Biochemist: The target is a DUF3850 domain-containing protein from the Parcubacteria group.

Target sequence: MRTIEKKIRPEFFRLVKPRKKNVETRLADFKISAGDVLILKEWDPKKKNFTGRVLRRKVRAVNRTYTHTIHSPAEIKKYDLITIELK

Starting minibinder: SRGEEKFLSLSSSDQNIVFLVYNVMEDNGIDVADMSEKELSRLKKIIVDFLHKVLGISKSRLRIAFDIVVSLIHGN

The predicted pose of the binder on its target:
């Protein structure tokens, strides 16, 4: 089990907190799996500080699509397009 | 807010694209709150072209998502 922390602006925090949005879609260069915990820490960019509000959501499922750029196999950054279902 | 209304009116799929665009900005330390219209236009092209190229998402859907991210952050 991993705990993954990510910053989130207040405007987007408000969309996730009341469960109006139960899916997190992103390009990922980090590992995440079902059973991991996602912590969204609300960050106020004007104050350049965390507000103290956090959302702690368990990952129910991760759906992956790999993206591959063909320029140099040794230098290819592998990004997963992931959809993280939260509970 | 008007940005929140636009977001909530989108399909689930397009809401996911809004978060995708936002998360690209956040993960790269990009703050649009104080960007000029010229800076936003340049950033929009960069992000839209990038996500279209790597994921195949239509540029028109990406442009709409980008505008909603900016609307949410600016409070429009």
């Amino acid at each position: 089990m991993r705990t993954i922390e990510k910053k989130i602006r207040p405007e987007f925090f408000r969309l996730v907190k009341p469960r109006k949005k139960n899916v997190e879609t992103r390009l990922a260069d980090f590992k995440i799996s079902a059973g991991d915990v996602l912590i969204l820490k609300e960050w106020d960019p004007k104050k350049k500080n965390f507000t103290g509000r956090v959302l702690r959501r368990k990952v129910r499922a991760v759906n992956r699509t790999y993206t591959h750029t063909i320029h140099s196999p040794a230098e290819i950054k592998k990004y997963d397009l992931i959809t993280i279902e939260l509970k | 807010s008007r940005g929140e209304e636009k977001f909530l009116s989108l399909s689930s799929s397009d809401q996911n694209i809004v978060f995708l665009v936002y998360n690209v900005m956040e993960d790269n330390g990009i703050d649009v709150a104080d960007m000029s219209e010229k800076e936003l236009s340049r950033l929009k092209k960069i992000i839209v072209d990038f996500l279209h190229k790597v994921l195949g998402i239509s540029k028109s859907r990406l442009r709409i998502a980008f505008d909603i991210v900016v609307s949410l952050i600016h409070g429009n």

Structural biologist: Every structure and binding effect we discuss is a computational prediction, not a measurement.

Biochemist: Could F to W at position 7, in the binder's first helix, tighten its hold?

Structural biologist: No, the predicted hold stays similar. Both rings rest against target L15. The larger tryptophan also reaches target K21, to no evident benefit, so we keep F7.

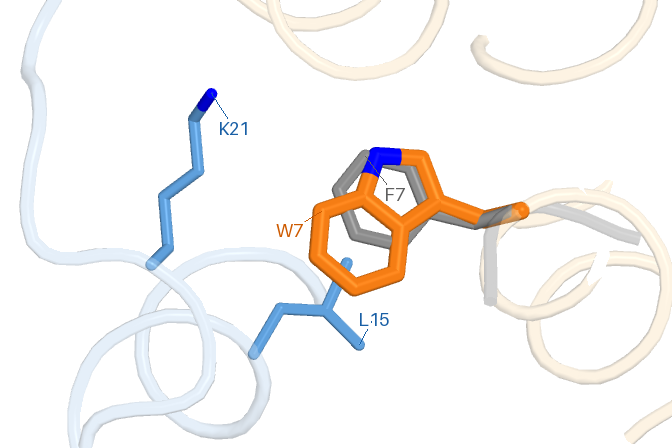
F to W at position 7 beside target L15 and K21, with the old side chain gray, the new one orange and target residues blue. These views use one predicted model apiece and draw its polar contacts as dashes; the text counts only contacts that most of the models share.

Biochemist: What is the expected effect of E to Q at position 4, in the same helix?

Structural biologist: It is expected to enhance binding. The neutral amide still lies against target L15 but gives up the salt bridge to K20. Elsewhere, binder N16 and F19 trade target K21 for R19, and binder Q15 also hydrogen-bonds to R19. That rearrangement may outweigh the lost charge pair. This becomes the baseline.

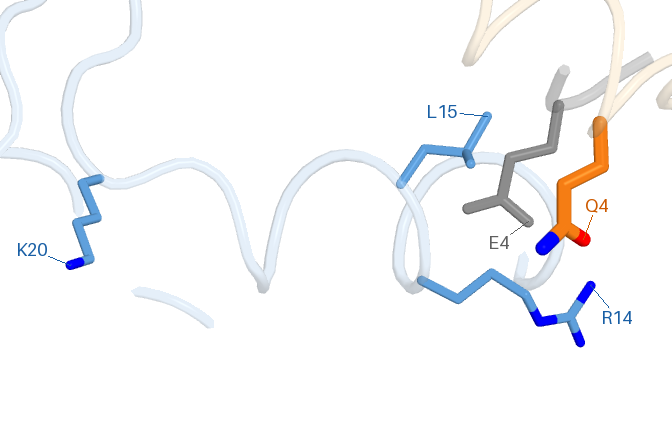
E to Q at position 4, with target R14, L15 and K20.

Biochemist: Does L to H at position 72, in the fourth helix, make a weaker binder?

Structural biologist: Yes, far weaker by prediction, with no reliable bound arrangement. Leucine nestles against target F12 and L15, and a polar imidazole probably suits that greasy patch poorly.

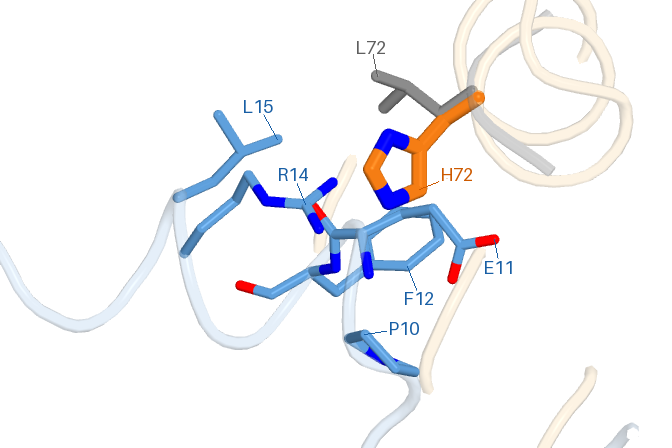
L to H at position 72, overlaid on the earlier pose, near target F12 and L15.

Biochemist: Would Q to D at position 15, in the second helix, plus I to N at loop position 30, be a gain or a loss?

Structural biologist: A large predicted loss, and the binder finds no convincing placement. In the baseline, Q15 hydrogen-bonds to target R19 and I30 leans on target E75. Aspartate shortens the reach and asparagine removes hydrophobic surface, but either could be responsible.

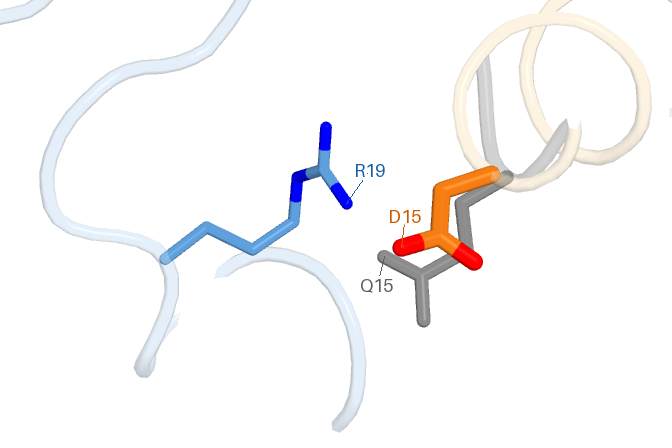
Q to D at position 15, overlaid on the earlier pose, with target R19.

Biochemist: Could S to R at position 12 with F to L at position 19, both in the second helix, give a tighter hold?

Structural biologist: Yes, a much tighter one in the model. Serine only grazes target R19, whereas arginine lies along it, despite their like charges, and hydrogen-bonds to the backbone of K20 and K21. The smaller leucine keeps target V16 and R19 while releasing F12 and L15. Binder D27 also settles against target R26 and L27. The credit can't be divided, and both replacements enter the baseline.

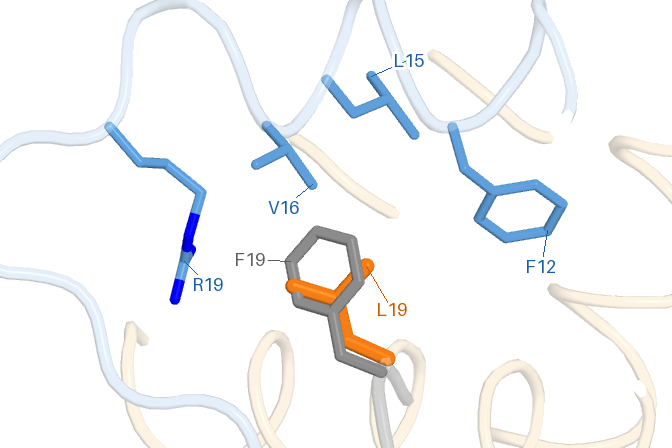
F to L at position 19, with target F12, L15, V16 and R19.

Biochemist: What should we expect from D to Y at position 27, in the second helix, with V to M at position 69, in the fourth?

Structural biologist: Sharply diminished predicted binding, with no dependable pose. Binder D27 forms a salt bridge with target R26 and hydrogen-bonds to the L27 backbone, while V69 sits against target F12. Tyrosine removes the charge and both replacements add bulk, so either may disrupt the fit.

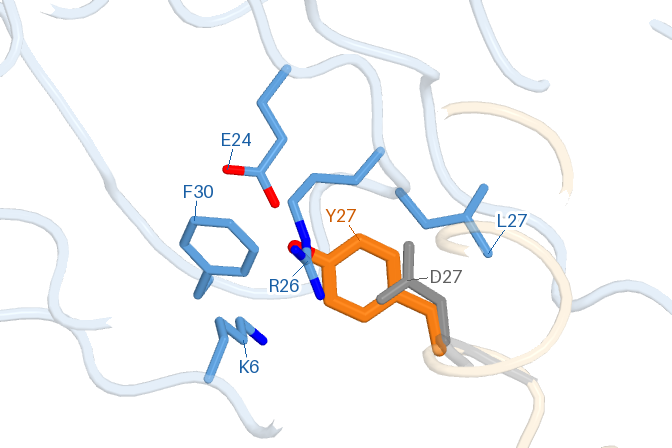
D to Y at position 27, overlaid on the earlier pose, near target R26 and L27.

Biochemist: Is the binder weaker with N to M at position 28, in the second helix, and V to K at position 54, in the third?

Structural biologist: Yes, it is predicted to be weaker. Asparagine touches target I76 and hydrogen-bonds to the K77 backbone. Methionine lacks that amide and turns to target L27, while the lysine only brushes H68 and L81. Binder R42 also loses its salt bridge to target E75. I suspect a looser grip on that loop, though neither replacement is isolated.

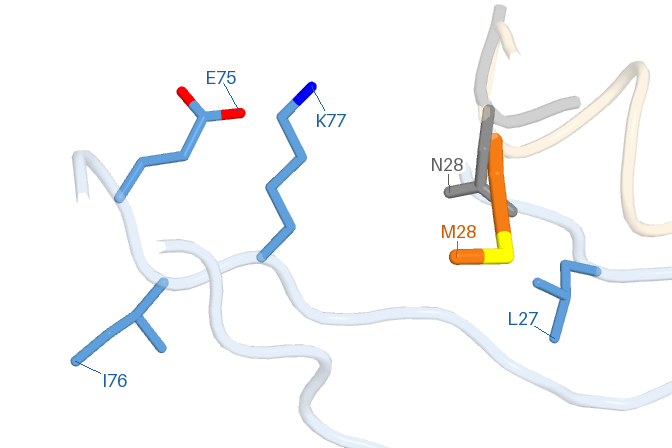
N to M at position 28, with target L27, E75, I76 and K77.

Biochemist: Is R to M at position 42, in the third helix, a gain or a loss?

Structural biologist: A large computed loss. Methionine cannot replace arginine's salt bridge to target E75 and finds no lasting partner. Binder D27 also loses contacts with target R26 and L27, suggesting that the charge pair helps position more than its own helix.

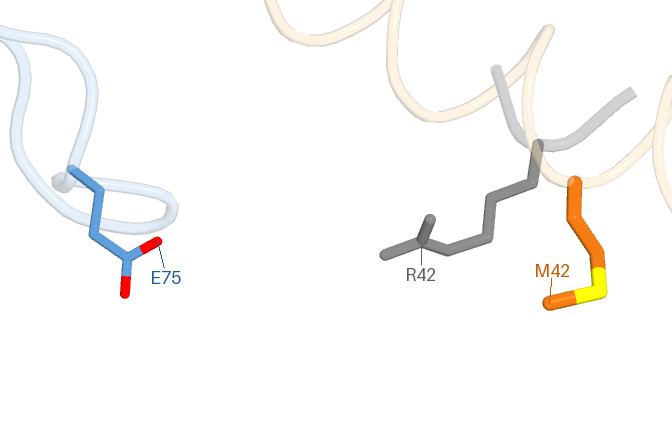
R to M at position 42, with target E75.

Biochemist: Could V to T at position 24, in the second helix, tighten the hold?

Structural biologist: No, the modelled hold is much looser. Valine just skims target I76, and threonine makes no persistent contact. Binder Q4 leaves target L15, and binder R12 loses its bond to the target's K20 backbone. So faint an original contact doesn't explain this, though swapping a methyl for a hydroxyl might disturb the binder's own packing.

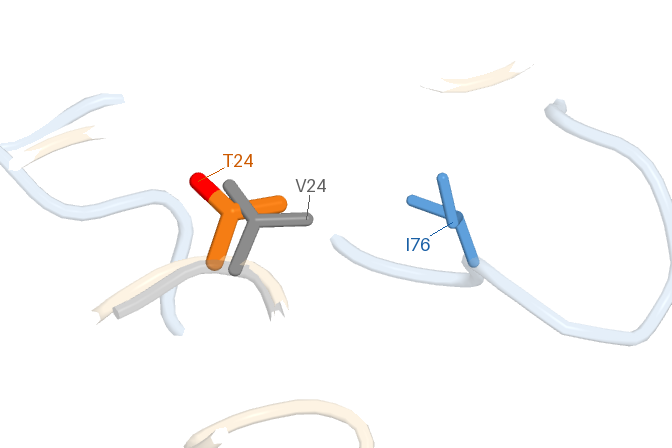
V to T at position 24, with target I76.

Biochemist: What is the expected effect of V to G at position 54, in the third helix?

Structural biologist: Essentially no effect is expected. Valine is only marginally in touch with target L81, and glycine with T65, T67 and I70. This side chain seems to contribute little, and the baseline stays.

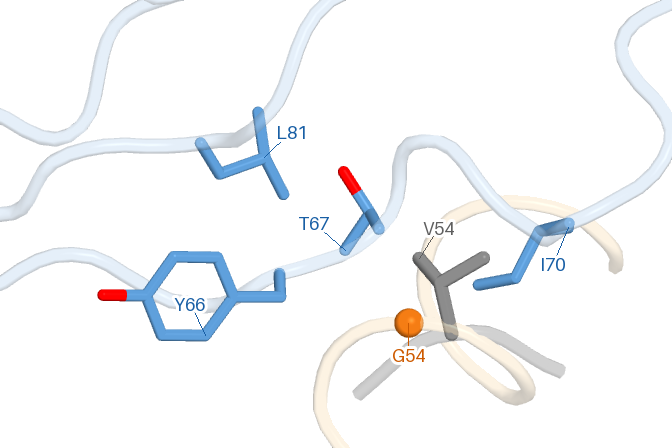
V to G at position 54, with target T67, I70 and L81.

Biochemist: Does D to I at position 27, on its own, weaken the binder?

Structural biologist: Yes, greatly in the prediction, leaving no credible pose. Isoleucine can neither pair with target R26 nor hydrogen-bond to the L27 backbone through its side chain. The earlier tyrosine also lacks a carboxylate, so both results fit a need for that group.

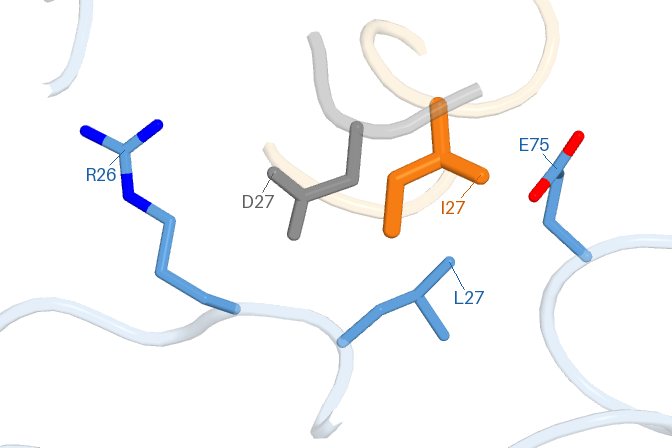
D to I at position 27, overlaid on the earlier pose, near target R26 and L27.

Biochemist: Would R to Q at position 12 with N to Y at position 23, both in the second helix, be a gain or a loss?

Structural biologist: A large predicted loss, and the binder docks differently. Arginine's contacts with target R19, K20 and K21 give way to glutamine's with V23, T25 and T83. Tyrosine keeps asparagine's hydrogen bond to the target's T25 backbone but rests on L27 instead of R26. Either a shorter reach at 12 or extra bulk at 23 could drive the shift.

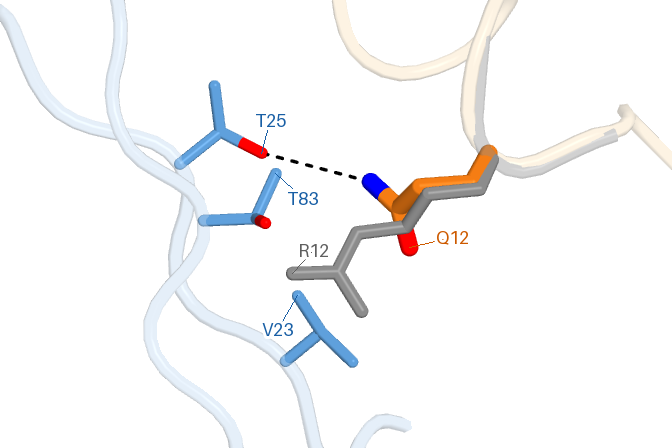
R to Q at position 12, with the old binder overlaid on the new pose, near target V23, T25 and T83.

Biochemist: Could Q to E at position 15 with N to V at position 28 give a tighter hold?

Structural biologist: No, a far looser one is predicted, with no trustworthy placement. Glutamate might seem a natural partner for target R19, but it replaces an amide already bonded there. Valine cannot reproduce asparagine's hydrogen bond to the target's K77 backbone. This step can't separate the two.

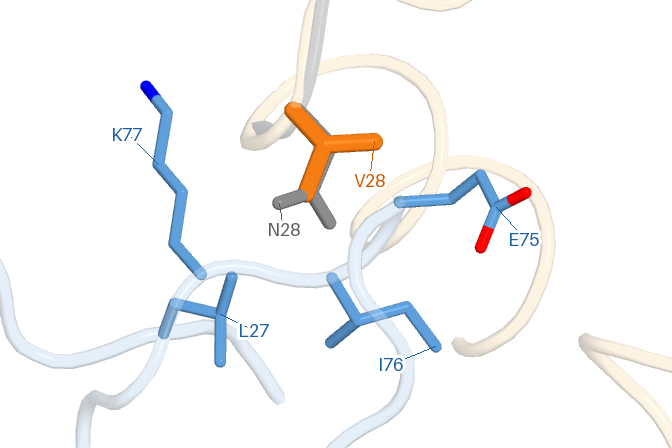
N to V at position 28, overlaid on the earlier pose, near target I76 and K77.

Biochemist: What do you expect from E to K at position 26, in the second helix?

Structural biologist: Greatly diminished binding is expected, and no clear pose emerges. Glutamate makes only glancing contact with target K7 and R9, but both are positive, so reversing its charge plausibly turns attraction into repulsion.

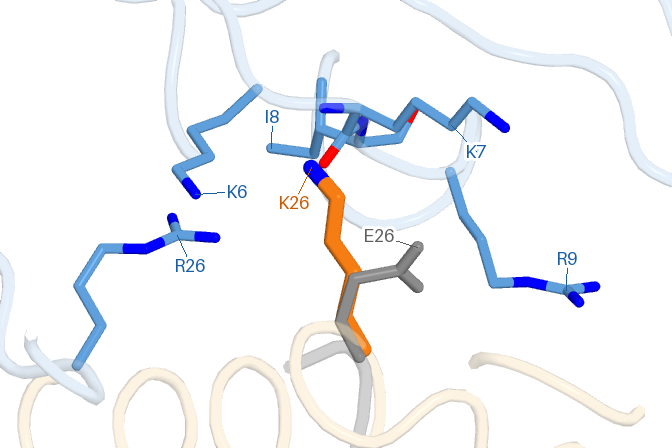
E to K at position 26, overlaid on the earlier pose, near target K7 and R9.

Biochemist: Does N to D at position 16, also in that helix, make a weaker binder?

Structural biologist: Yes, a much weaker one in the model. The hydrogen bond to target R19 becomes a salt bridge, which sounds favorable, but binder N23 loses its bond to the target's T25 backbone. The new pairing may pull the helix out of position, though the contacts don't fully explain so large a drop.

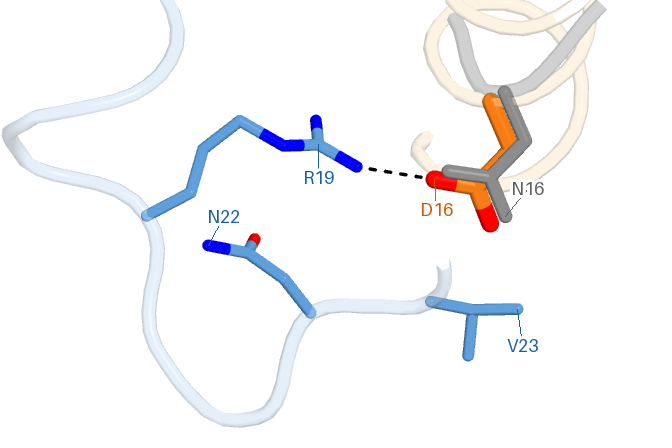
N to D at position 16, with target R19, N22 and V23.

Biochemist: Is I to L at loop position 30 with F to M at position 50, in the third helix, a gain or a loss?

Structural biologist: A large computed loss. Leucine gives up isoleucine's light touch on target E75. Phenylalanine covers target S72, P73 and I76, whereas the flexible methionine moves to L27. Binder D27 loses contacts with target R26 and L27 and gains a salt bridge to K6. The missing ring may matter, but it isn't tested alone.

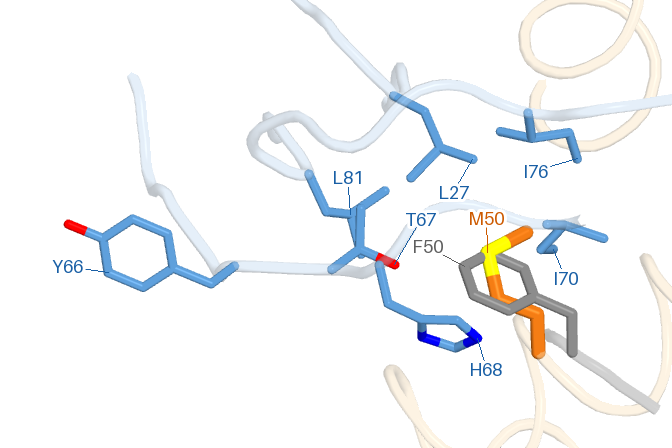
F to M at position 50, with target L27, I70 and I76.

Biochemist: Which design comes out best overall?

Structural biologist: The one carrying E to Q at position 4, S to R at position 12 and F to L at position 19. It is predicted to bind far better than the starting design, with a confidently modelled interface.

Final sequence: SRGQEKFLSLSRSDQNIVLLVYNVMEDNGIDVADMSEKELSRLKKIIVDFLHKVLGISKSRLRIAFDIVVSLIHGN

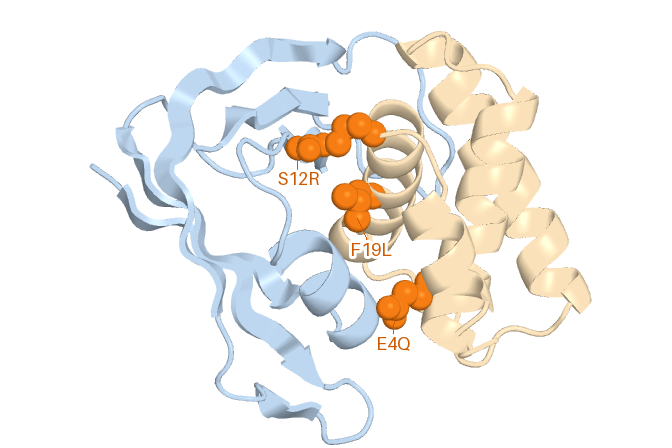
The final complex, target pale blue and binder pale orange, with side chains that differ from the start as orange spheres.

Biochemist: So what does this target want from a binder?

Structural biologist: The predictions favor a second helix rich in polar contacts. Around target R19, that means the long R12, the neutral amides Q15 and N16, and the compact L19. Further along, binder N23 and N28 bond to the target backbone, D27 pairs with target R26, and an acidic E26 lies near target K7 and R9. Binder R42 supplies a positive partner for target E75.

They also favor hydrophobic cover: binder F7, Y22, V69, L72 and I73 over the target's F12 and L15 patch, and F50 against P73 and I76. Position 4 does better with glutamine than glutamate, while tryptophan at 7 and glycine at 54 are tolerated.

Support is firmest where a replacement stands alone. Those predictions argue against removing the charge at 27 or 42, reversing it at 26, putting polar groups at 24 or 72, or placing an acid at 16 just because an arginine is nearby.